Side-chain replacements in a nanobody designed against a Candidatus Aerophobetes heat-shock protein

The target is a heat-shock protein from Candidatus Aerophobetes, with this sequence: MAKKKDKVMVFPTVCAYHDEKDENLIIEVELPGVKKKDLKLEMTDEGFCASGERADSIYQACYSFLHEITLDEAKAKFDSGLLTITVPFQKPAKPKEIIIE

The site is a surface of beta strands and adjoining loops that mixes hydrophobic and polar side chains. The binder is a nanobody (VHH) of 123 residues with three binding loops, CDR1, CDR2 and CDR3.

The starting design has this sequence: DVQLVESGGGLVQAGGSLRLSCAASGFRFRVFSMYWGRQAPGKGREWVSGILGLGGTTYYASSVKGRFTISRDNAKNTLYLQMNNLKPEDTALYYCATLIMGGGGSGGQKVYWGQGTQVTVSS

In silico complex, binder last:
């Protein structure tokens, strides 16, 4: 039988997609029953880890970015058990004319 | 390819200590959470401990809390389990695991398991 004190480790549903203008990576993490105060989200230029704890379970999800992103402009919101993370891609370098001497 | 290789198991007397290692390759180790699980004879797999990626928050099953310590060395791509005050009921095949999402390894979302290392605690 499951131990009554131990929380169950749960790997939540995660959906990731690009927005219509192909400017952001949008990640949706389903965390039913998790309260905002019990939610942690940490992110680097390599990826993110989110965790959310309930009385009976611990939700954990980590995600590795495939493309270069702009960490300082990432945003997250949490509403009704859904964590939505918006991560802008880095913009391509602009062409630069090289002066020939 | 993702590979997880455990080592450090063996036979030990009750009250003794062992340190398990899990060498990982084929994915961005630092990003992903790592876990230890075990399977005792005649029982299903159970989770023992976990350590979150990036920030390193730890989790322990109540049966091992205070006796086992999970840690990781991201520079060496290695996960550890320090097991102290071992009891006969800790006898099991111990394995490491991870769940890889995004661009961190081959394939999409997938749970990977090592082959395991046997720990036997004699009374």
């Amino acid at each position: 039988m499951a131990k009554k004190k131990d929380k169950v480790m749960v790997f939540p549903t995660v959906c990731a997609y690009h927005d219509e203008k192909d400017e952001n990576l949008i990640i949706e993490v389903e965390l039913p029953g998790v309260k905002k105060k019990d939610l942690k989200l940490e992110m680097t230029d390599e990826g993110f880890c989110a965790s959310g704890e309930r009385a009976d379970s611990i939700y954990q999800a980590c995600y590795s970015f495939l493309h270069e992103i702009t960490l300082d402009e990432a945003k997250a919101k949490f509403d009704s058990g859904l964590l939505t993370i918006t991560v802008p891609f880095q913009k391509p370098a602009k062409p630069k004319e090289i002066i020939i001497e | 390819d993702v590979q997880l290789v455990e080592s450090g198991g063996g036979l030990v007397q009750a009250g003794g200590s062992l340190r398990l290692s899990c060498a990982a390759s084929g994915f961005r180790f630092r990003v992903f959470s790592m876990y230890w699980g075990r399977q005792a004879p005649g029982k299903g797999r159970e989770w023992v401990s976990g350590i979150l990626g990036l920030g390193g928050t730890t989790y322990y099953a109540s049966s091992v809390k205070g006796r086992f310590t999970i840690s990781r060395d991201n520079a060496k791509n290695t996960l550890y389990l320090q097991m102290n005050n071992l009891k006969p009921e800790d006898t099991a095949l111990y394995y490491c695991a991870t769940l890889i999402m995004g661009g961190g390894g081959s394939g999409g979302q997938k749970v990977y398991w090592g082959q395991g290392t046997q720990v036997t605690v004699s009374s």

Residues are numbered sequentially along each chain, not by an antibody scheme. At the start, the binder's CDR1 lies against target E46, C62 and S64, and its CDR2 covers target M43, F48, C49 and Q60. CDR3 touches target F11 and V14 and pairs with the backbone of target S64. All the structures and outcomes described here are computed predictions, and none has been checked by experiment. Each mutant is made from the best design so far and compared with it.

1. Does R28K/G105V reduce the binder's predicted affinity for the target? No, it raises it. In CDR1, R28 hydrogen-bonds to target S64 and to the backbone of target F65, and lysine keeps only the latter bond. Position 105 in CDR3 has no lasting contact as either glycine or valine, but the nearby backbone of binder G103 gains a hydrogen bond to target Y63. Valine may restrain this glycine-rich loop, although neither replacement can be credited alone. Both are carried forward.

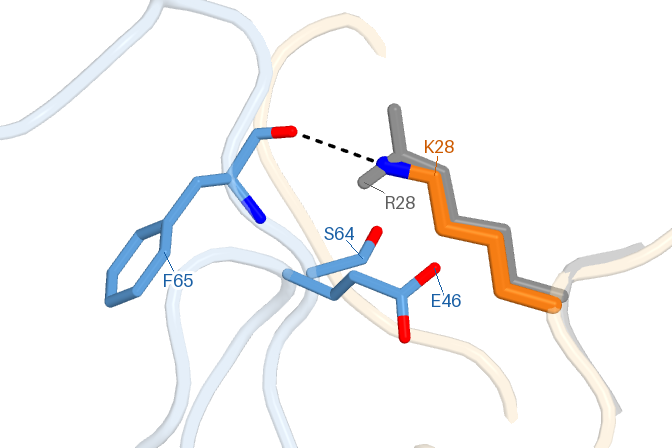
R28K beside target E46, S64 and F65, with the old side chain in gray, the new one in orange and the target's residues in blue. Here and below, any dashes link polar atoms that lie close in one sampled model; the discussion ignores those that don't recur across predictions.

2. Would you expect R30E to loosen this binder's hold on the target? No, the modelled hold is about the same. R30 in CDR1 forms a salt bridge with target E46, which glutamate only grazes. Reversing the charge might seem costly, but binder K28 now forms its own salt bridge with target E46 and may make up the loss. The best design so far keeps R30.

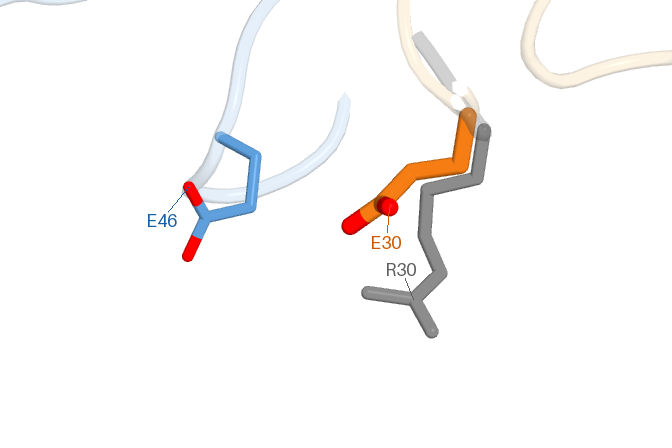
R30E next to target E46.

3. Is G108P deleterious to binding of the target? No; it is predicted to be advantageous. G108 in CDR3 has no stable contact, and proline merely brushes target T13. Elsewhere, the binder's framework residue W47 settles against target M9 and F11, and the backbone hydrogen bond to target Y63 passes from binder G103 to G104. Because proline restricts the backbone, the benefit plausibly comes from shaping the loop. This mutant becomes the best design so far.

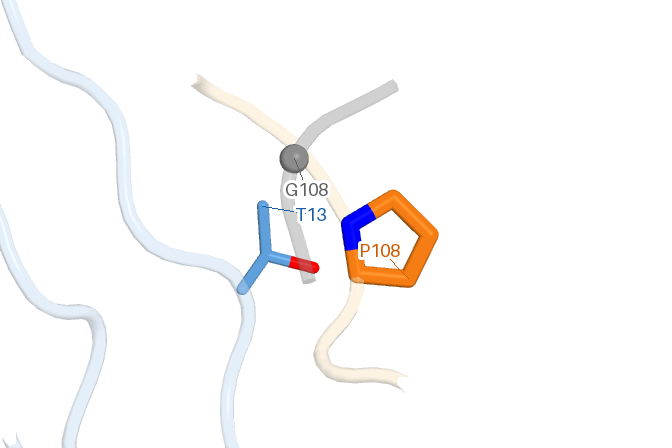
G108P near target T13, with the old binder laid onto the new pose.

4. Does L99V/G102D reduce the binder's affinity for the target? No, it leaves the predicted affinity much as it is. Both positions are in CDR3. The smaller valine still rests on target F11, as leucine does. G102 only skims target Y63 and S64, whereas aspartate hydrogen-bonds to that serine, and binder V111 also reaches target F11. The added contacts bring no net gain, and neither replacement is kept.

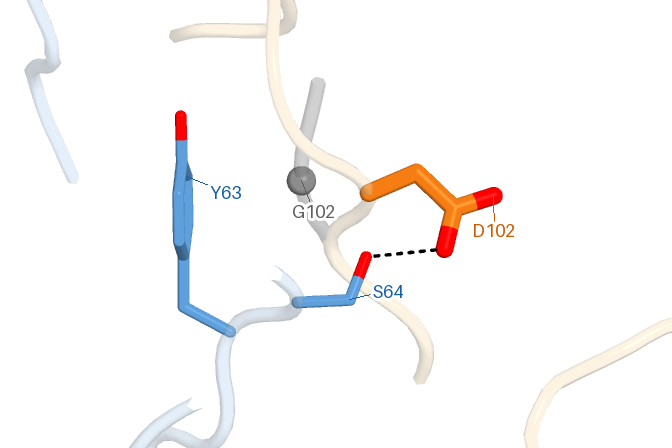
G102D alongside target Y63 and S64.

5. Would you expect G102I to loosen the binder's hold? Yes, the modelled hold loosens greatly. The light contact of G102 with target Y63 and S64 disappears, and isoleucine finds no steady partner. Binder F32, L52 and L54 lose their packing on target Y63, Q60 and F48, respectively, while new contacts form with target E42, T44 and G47. This suggests that a bulky hydrophobic residue at this point in CDR3 disturbs the seating of the other loops. G102 stays.

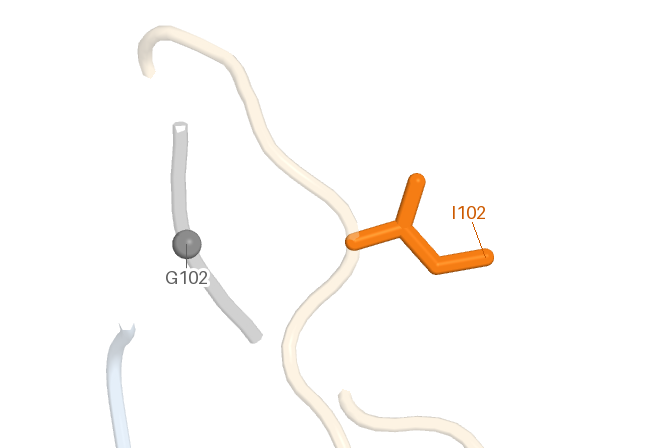
G102I, with the old binder laid onto the new pose and no target residue close enough to be drawn.

6. Is S106W deleterious to binding of the target? Yes, it is predicted to be severely so. S106 in CDR3 sits against target C15 and hydrogen-bonds to the backbone of target A16. Tryptophan keeps the packing but loses the bond, and the backbone of binder V105 loses its bond to target Y63. The position seems suited to a small hydroxyl-bearing side chain that can approach the target's main chain. Serine is retained.

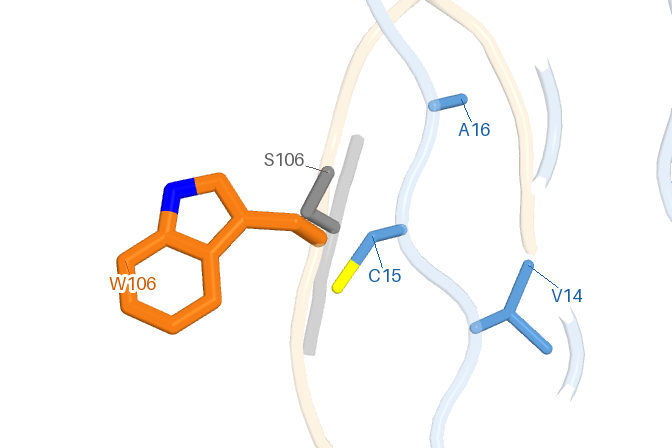
S106W with target V14, C15 and A16.

7. Does F32W reduce the binder's affinity for the target? Yes, it sharply reduces the computed affinity. Both rings lie against target C62, Y63 and S64 from CDR1. Binder L52 loses contact with target C49, while binder V111 gains contact with target F11. These modest changes do not explain so large a drop, though the bigger ring may fit the same space less comfortably. The best design so far keeps F32.

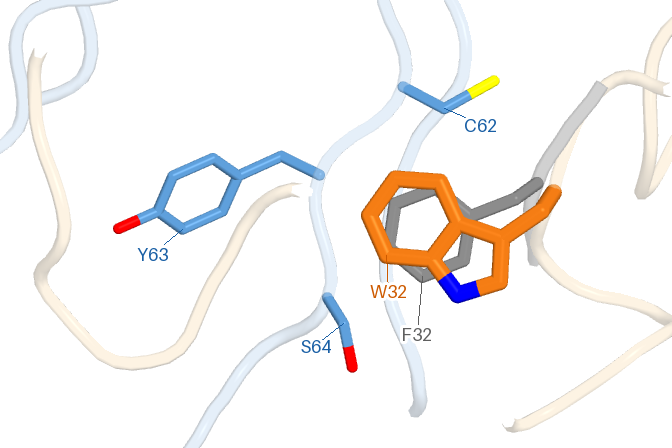
F32W against target C62, Y63 and S64.

8. Would you expect V31I/S106G to loosen the hold on the target? Yes, the predicted hold loosens. In CDR1, isoleucine touches target E46 and S64 just as valine does. In CDR3, glycine gives up the serine's contacts with target C15 and A16. Hydrogen bonds from binder K28, T57 and V105 to target F65, K40 and Y63, respectively, also vanish. Losing the serine is the likelier cause, but the paired change cannot establish that. Neither replacement is carried forward.

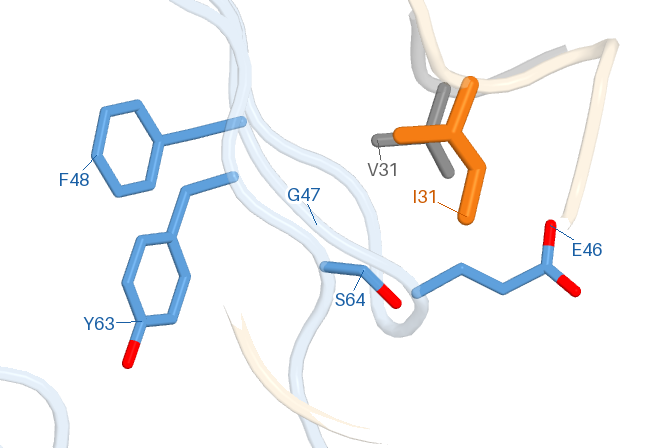
V31I among target E46, G47, F48, Y63 and S64.

9. Is L52N/Q109I deleterious to binding? Yes, it is predicted to be highly deleterious. L52 in CDR2 lies against target C49, S51 and Q60. Q109 in CDR3 contacts target F11, V14 and A61 and hydrogen-bonds to the backbones of target P12 and Q60. The mutant cannot be placed reliably on the target, so its contacts are unknown. Isoleucine's side chain cannot make glutamine's hydrogen bonds, and asparagine offers less hydrophobic surface than leucine, so either or both could be responsible. Both are dropped.

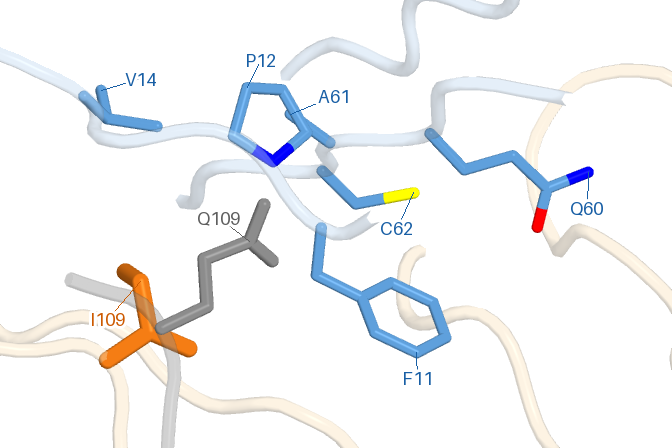
Q109I with target F11, P12, V14, Q60, A61 and C62, the mutant laid onto the earlier design's pose.

10. Does L52I/P108G reduce the binder's affinity for the target? No, the computed affinity stays about level. Isoleucine in CDR2 keeps leucine's contacts with target C49 and Q60 but not S51, and glycine in CDR3 loses the faint touch on target T13. Binder S33 gains a hydrogen bond to target Q60, while binder W47 and S106 lose packing on target F11 and C15, respectively. Since proline was favored over glycine in mutant 3, isoleucine may be offsetting its removal. The best design so far keeps L52 and P108.

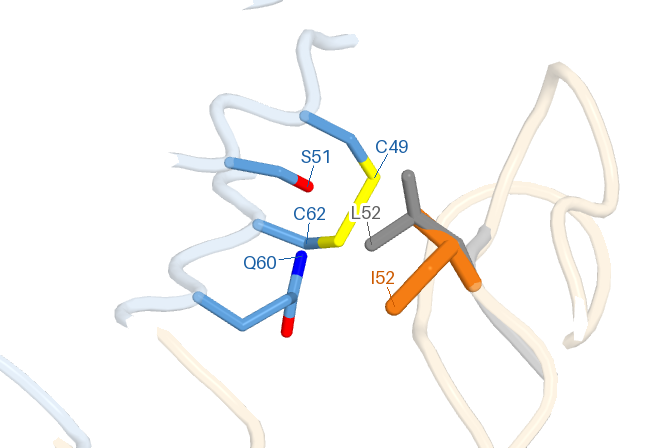
L52I beside target C49, S51, Q60 and C62.

11. Would you expect G104L to loosen this binder's hold? No, the modelled hold is essentially unchanged. G104 in CDR3 bonds through its backbone to target Y63, whereas leucine reaches target Y17 and H18. The loop's other contacts shift too: binder M101 gains a hydrogen bond to target S64, but binder G103 loses its backbone pairing with that residue, and binder S106 loses its packing on target C15. Gains and losses appear to cancel, and G104 remains.

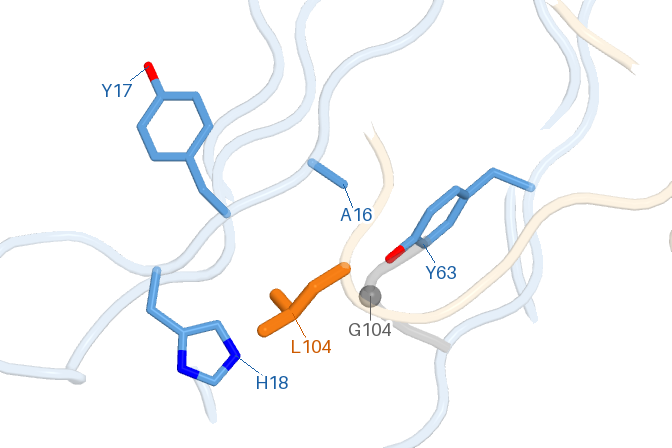
G104L near target A16, Y17, H18 and Y63.

12. Is L52F deleterious to binding of the target? No; the prediction is that it is advantageous. Leucine touches target C49, S51 and Q60, while phenylalanine spans target Q60 and M9. Binder Y35 also gains contact with target M9, binder V31 meets target G47, and the hydrogen bond to target Q60 passes from binder Y35 to S33. Aromatic rings pack well against methionine, but the benefit may equally come from these adjustments nearby. F52 joins the best design so far.

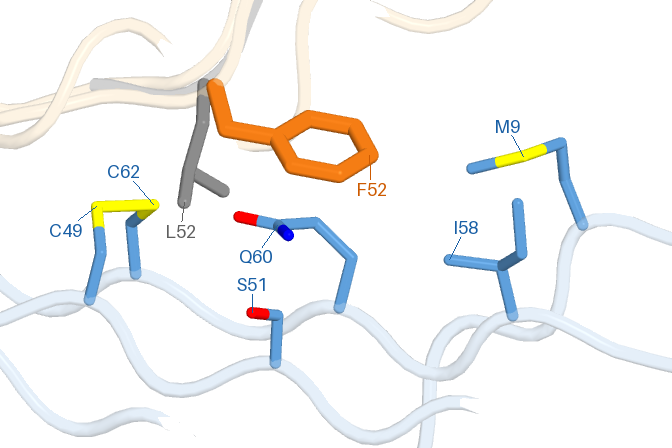
L52F among target M9, C49, S51, I58, Q60 and C62.

13. Does M101F reduce the binder's affinity for the target? Yes, the predicted affinity falls steeply. Like methionine, phenylalanine at this CDR3 position lies against target V14 and Y63 and pairs with the backbone of target S64, but a further hydrogen bond to that serine is lost. Binder V31, F32 and S33 lose contacts with target G47, Y63 and Q60, respectively, although binder Y35 regains target Q60. The binder's own E46 also comes close to the like-charged target D6. A rigid ring probably forces shifts that flexible methionine avoids. M101 stays.

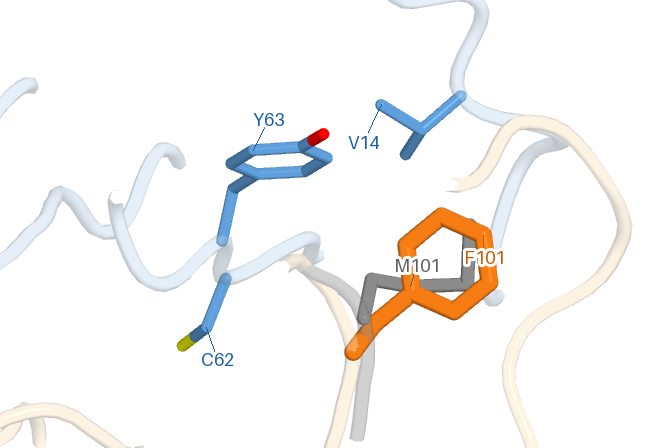
M101F with target V14, C62 and Y63.

14. Would you expect G102M to loosen the hold on the target? Yes, the computed hold loosens greatly. Methionine, like glycine, only skims target Y63 and S64, and neighboring binder M101 loses a backbone hydrogen bond to target S64. The contacts alone hardly account for the size of the effect. Given the similar result with isoleucine, and the tolerance of aspartate alongside L99V, this CDR3 position seems to reject large hydrophobic side chains in particular. Glycine is kept.

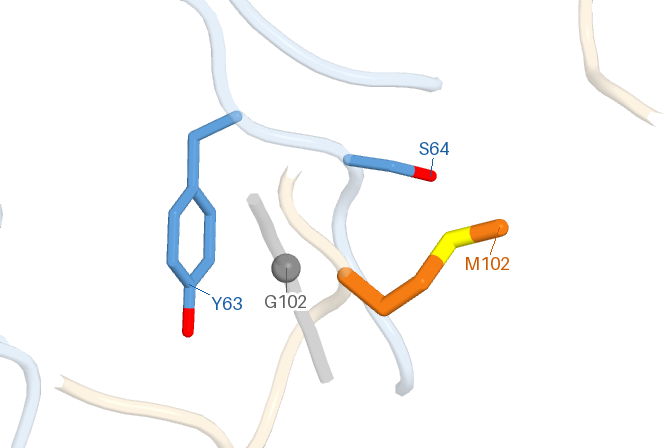
G102M next to target Y63 and S64.

15. Is F52I deleterious to binding? No, it is predicted to be roughly neutral. Isoleucine keeps the CDR2 contact with target Q60 and exchanges target M9 for C49, while binder R30 loses its salt bridge with target E46. Apparently neither an aromatic ring nor its contact with the target's methionine is essential here, since another hydrophobic side chain does about as well. The best design so far retains F52.

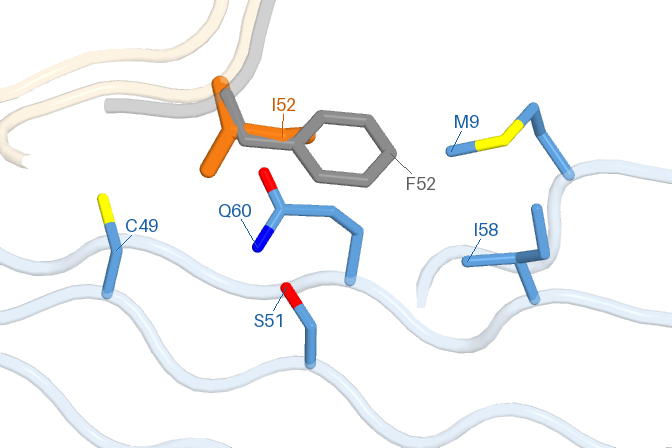
F52I beside target M9, C49, S51, I58 and Q60.

16. Does G53E/Y59S reduce the binder's affinity for the target? Yes, it greatly reduces the predicted affinity. In CDR2, G53 lies just within reach of target E42 and C49, and Y59 rests on target I58. No dependable bound arrangement emerges for the mutant. Glutamate may crowd the interface or repel target E42, and serine removes a broad packing surface, but their effects cannot be separated. Neither replacement is kept.

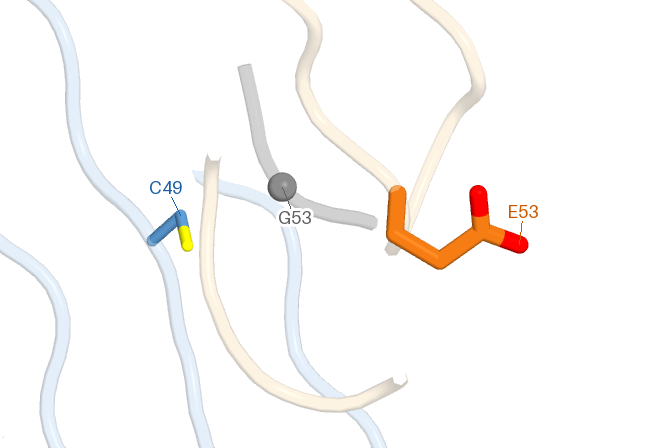
G53E near target C49.

17. Would you expect R30N to loosen this binder's hold? No, the predicted hold is about the same. The salt bridge from CDR1 to target E46 becomes a hydrogen bond from asparagine to the same residue. Together with R30E, this suggests that a positive charge at binder position 30 adds little, as is common for salt bridges exposed to water. R30 remains.

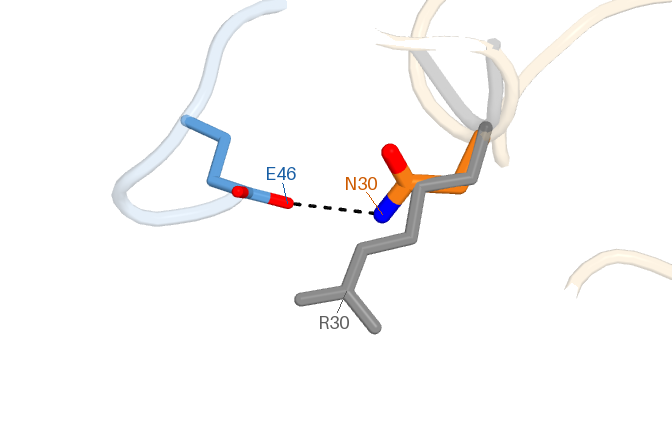
R30N alongside target E46.

18. Is F52Y deleterious to binding of the target? No, its computed effect is about neutral. Tyrosine keeps the CDR2 contact with target Q60 and leans on target S51 instead of M9. Its hydroxyl adds no hydrogen bond to the target, so it seems simply to trade one packing arrangement for a comparable one. Phenylalanine stays.

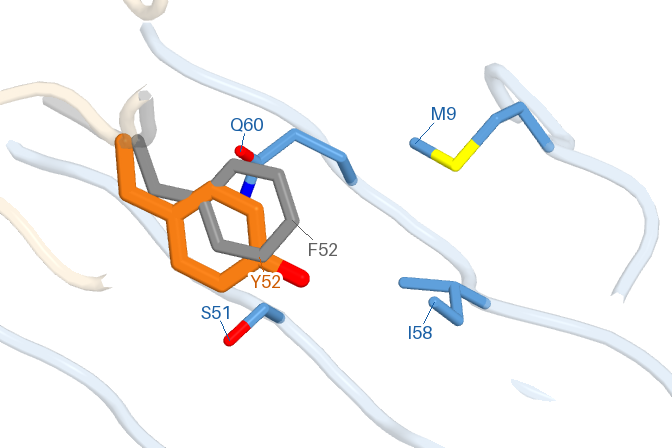
F52Y with target M9, S51, I58 and Q60.

The best design overall is mutant 12, which carries R28K/L52F/G105V/G108P. It is predicted to bind far better than the start, and its interface is modelled with confidence.

Its sequence is: DVQLVESGGGLVQAGGSLRLSCAASGFKFRVFSMYWGRQAPGKGREWVSGIFGLGGTTYYASSVKGRFTISRDNAKNTLYLQMNNLKPEDTALYYCATLIMGGGVSGPQKVYWGQGTQVTVSS

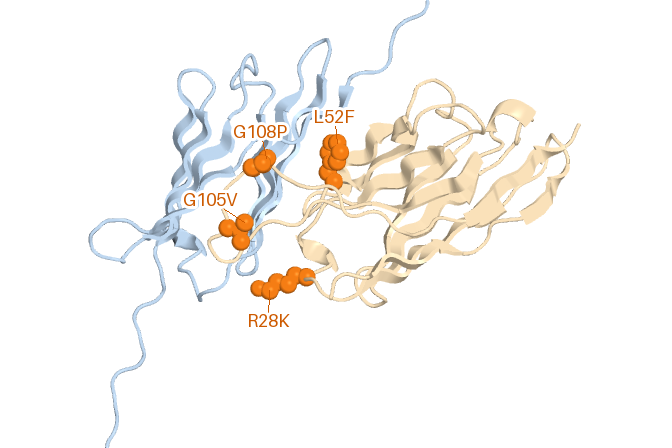
The whole final complex, with the target in pale blue, the binder in pale orange and the side chains that differ from the start as orange spheres.

Against this target, the predictions favor a CDR3 that hydrogen-bonds closely to the target's main chain. Binder M101 and G103 pair with target S64, and binder G107 with target V14. The binder's small polar S106 bonds to target A16, and the amide of its Q109 to target P12 and Q60. Within that loop, flexible methionine is preferred to phenylalanine at 101, and proline is favored at 108 despite making little contact. Binder V105 and K28 are supported only as a pair.

Around those bonds, the predictions favor well-fitted hydrophobic packing. Binder F32 lies on target C62, Y63 and S64, binder L54 on target M43, F48 and C49, and binder Y35, W47 and L99 on the patch formed by target M9 and F11. Binder position 52 suits phenylalanine better than leucine, with isoleucine and tyrosine about level with phenylalanine, while position 30 accepts either charge or a neutral amide.

The predictions disfavor extra bulk where the binder already lies close to the target: tryptophan at 32 or 106, phenylalanine at 101, and isoleucine or methionine at 102. They also disfavor V31I/S106G, L52N/Q109I and G53E/Y59S, each of which removes a side chain that hydrogen-bonds to the target or rests against it.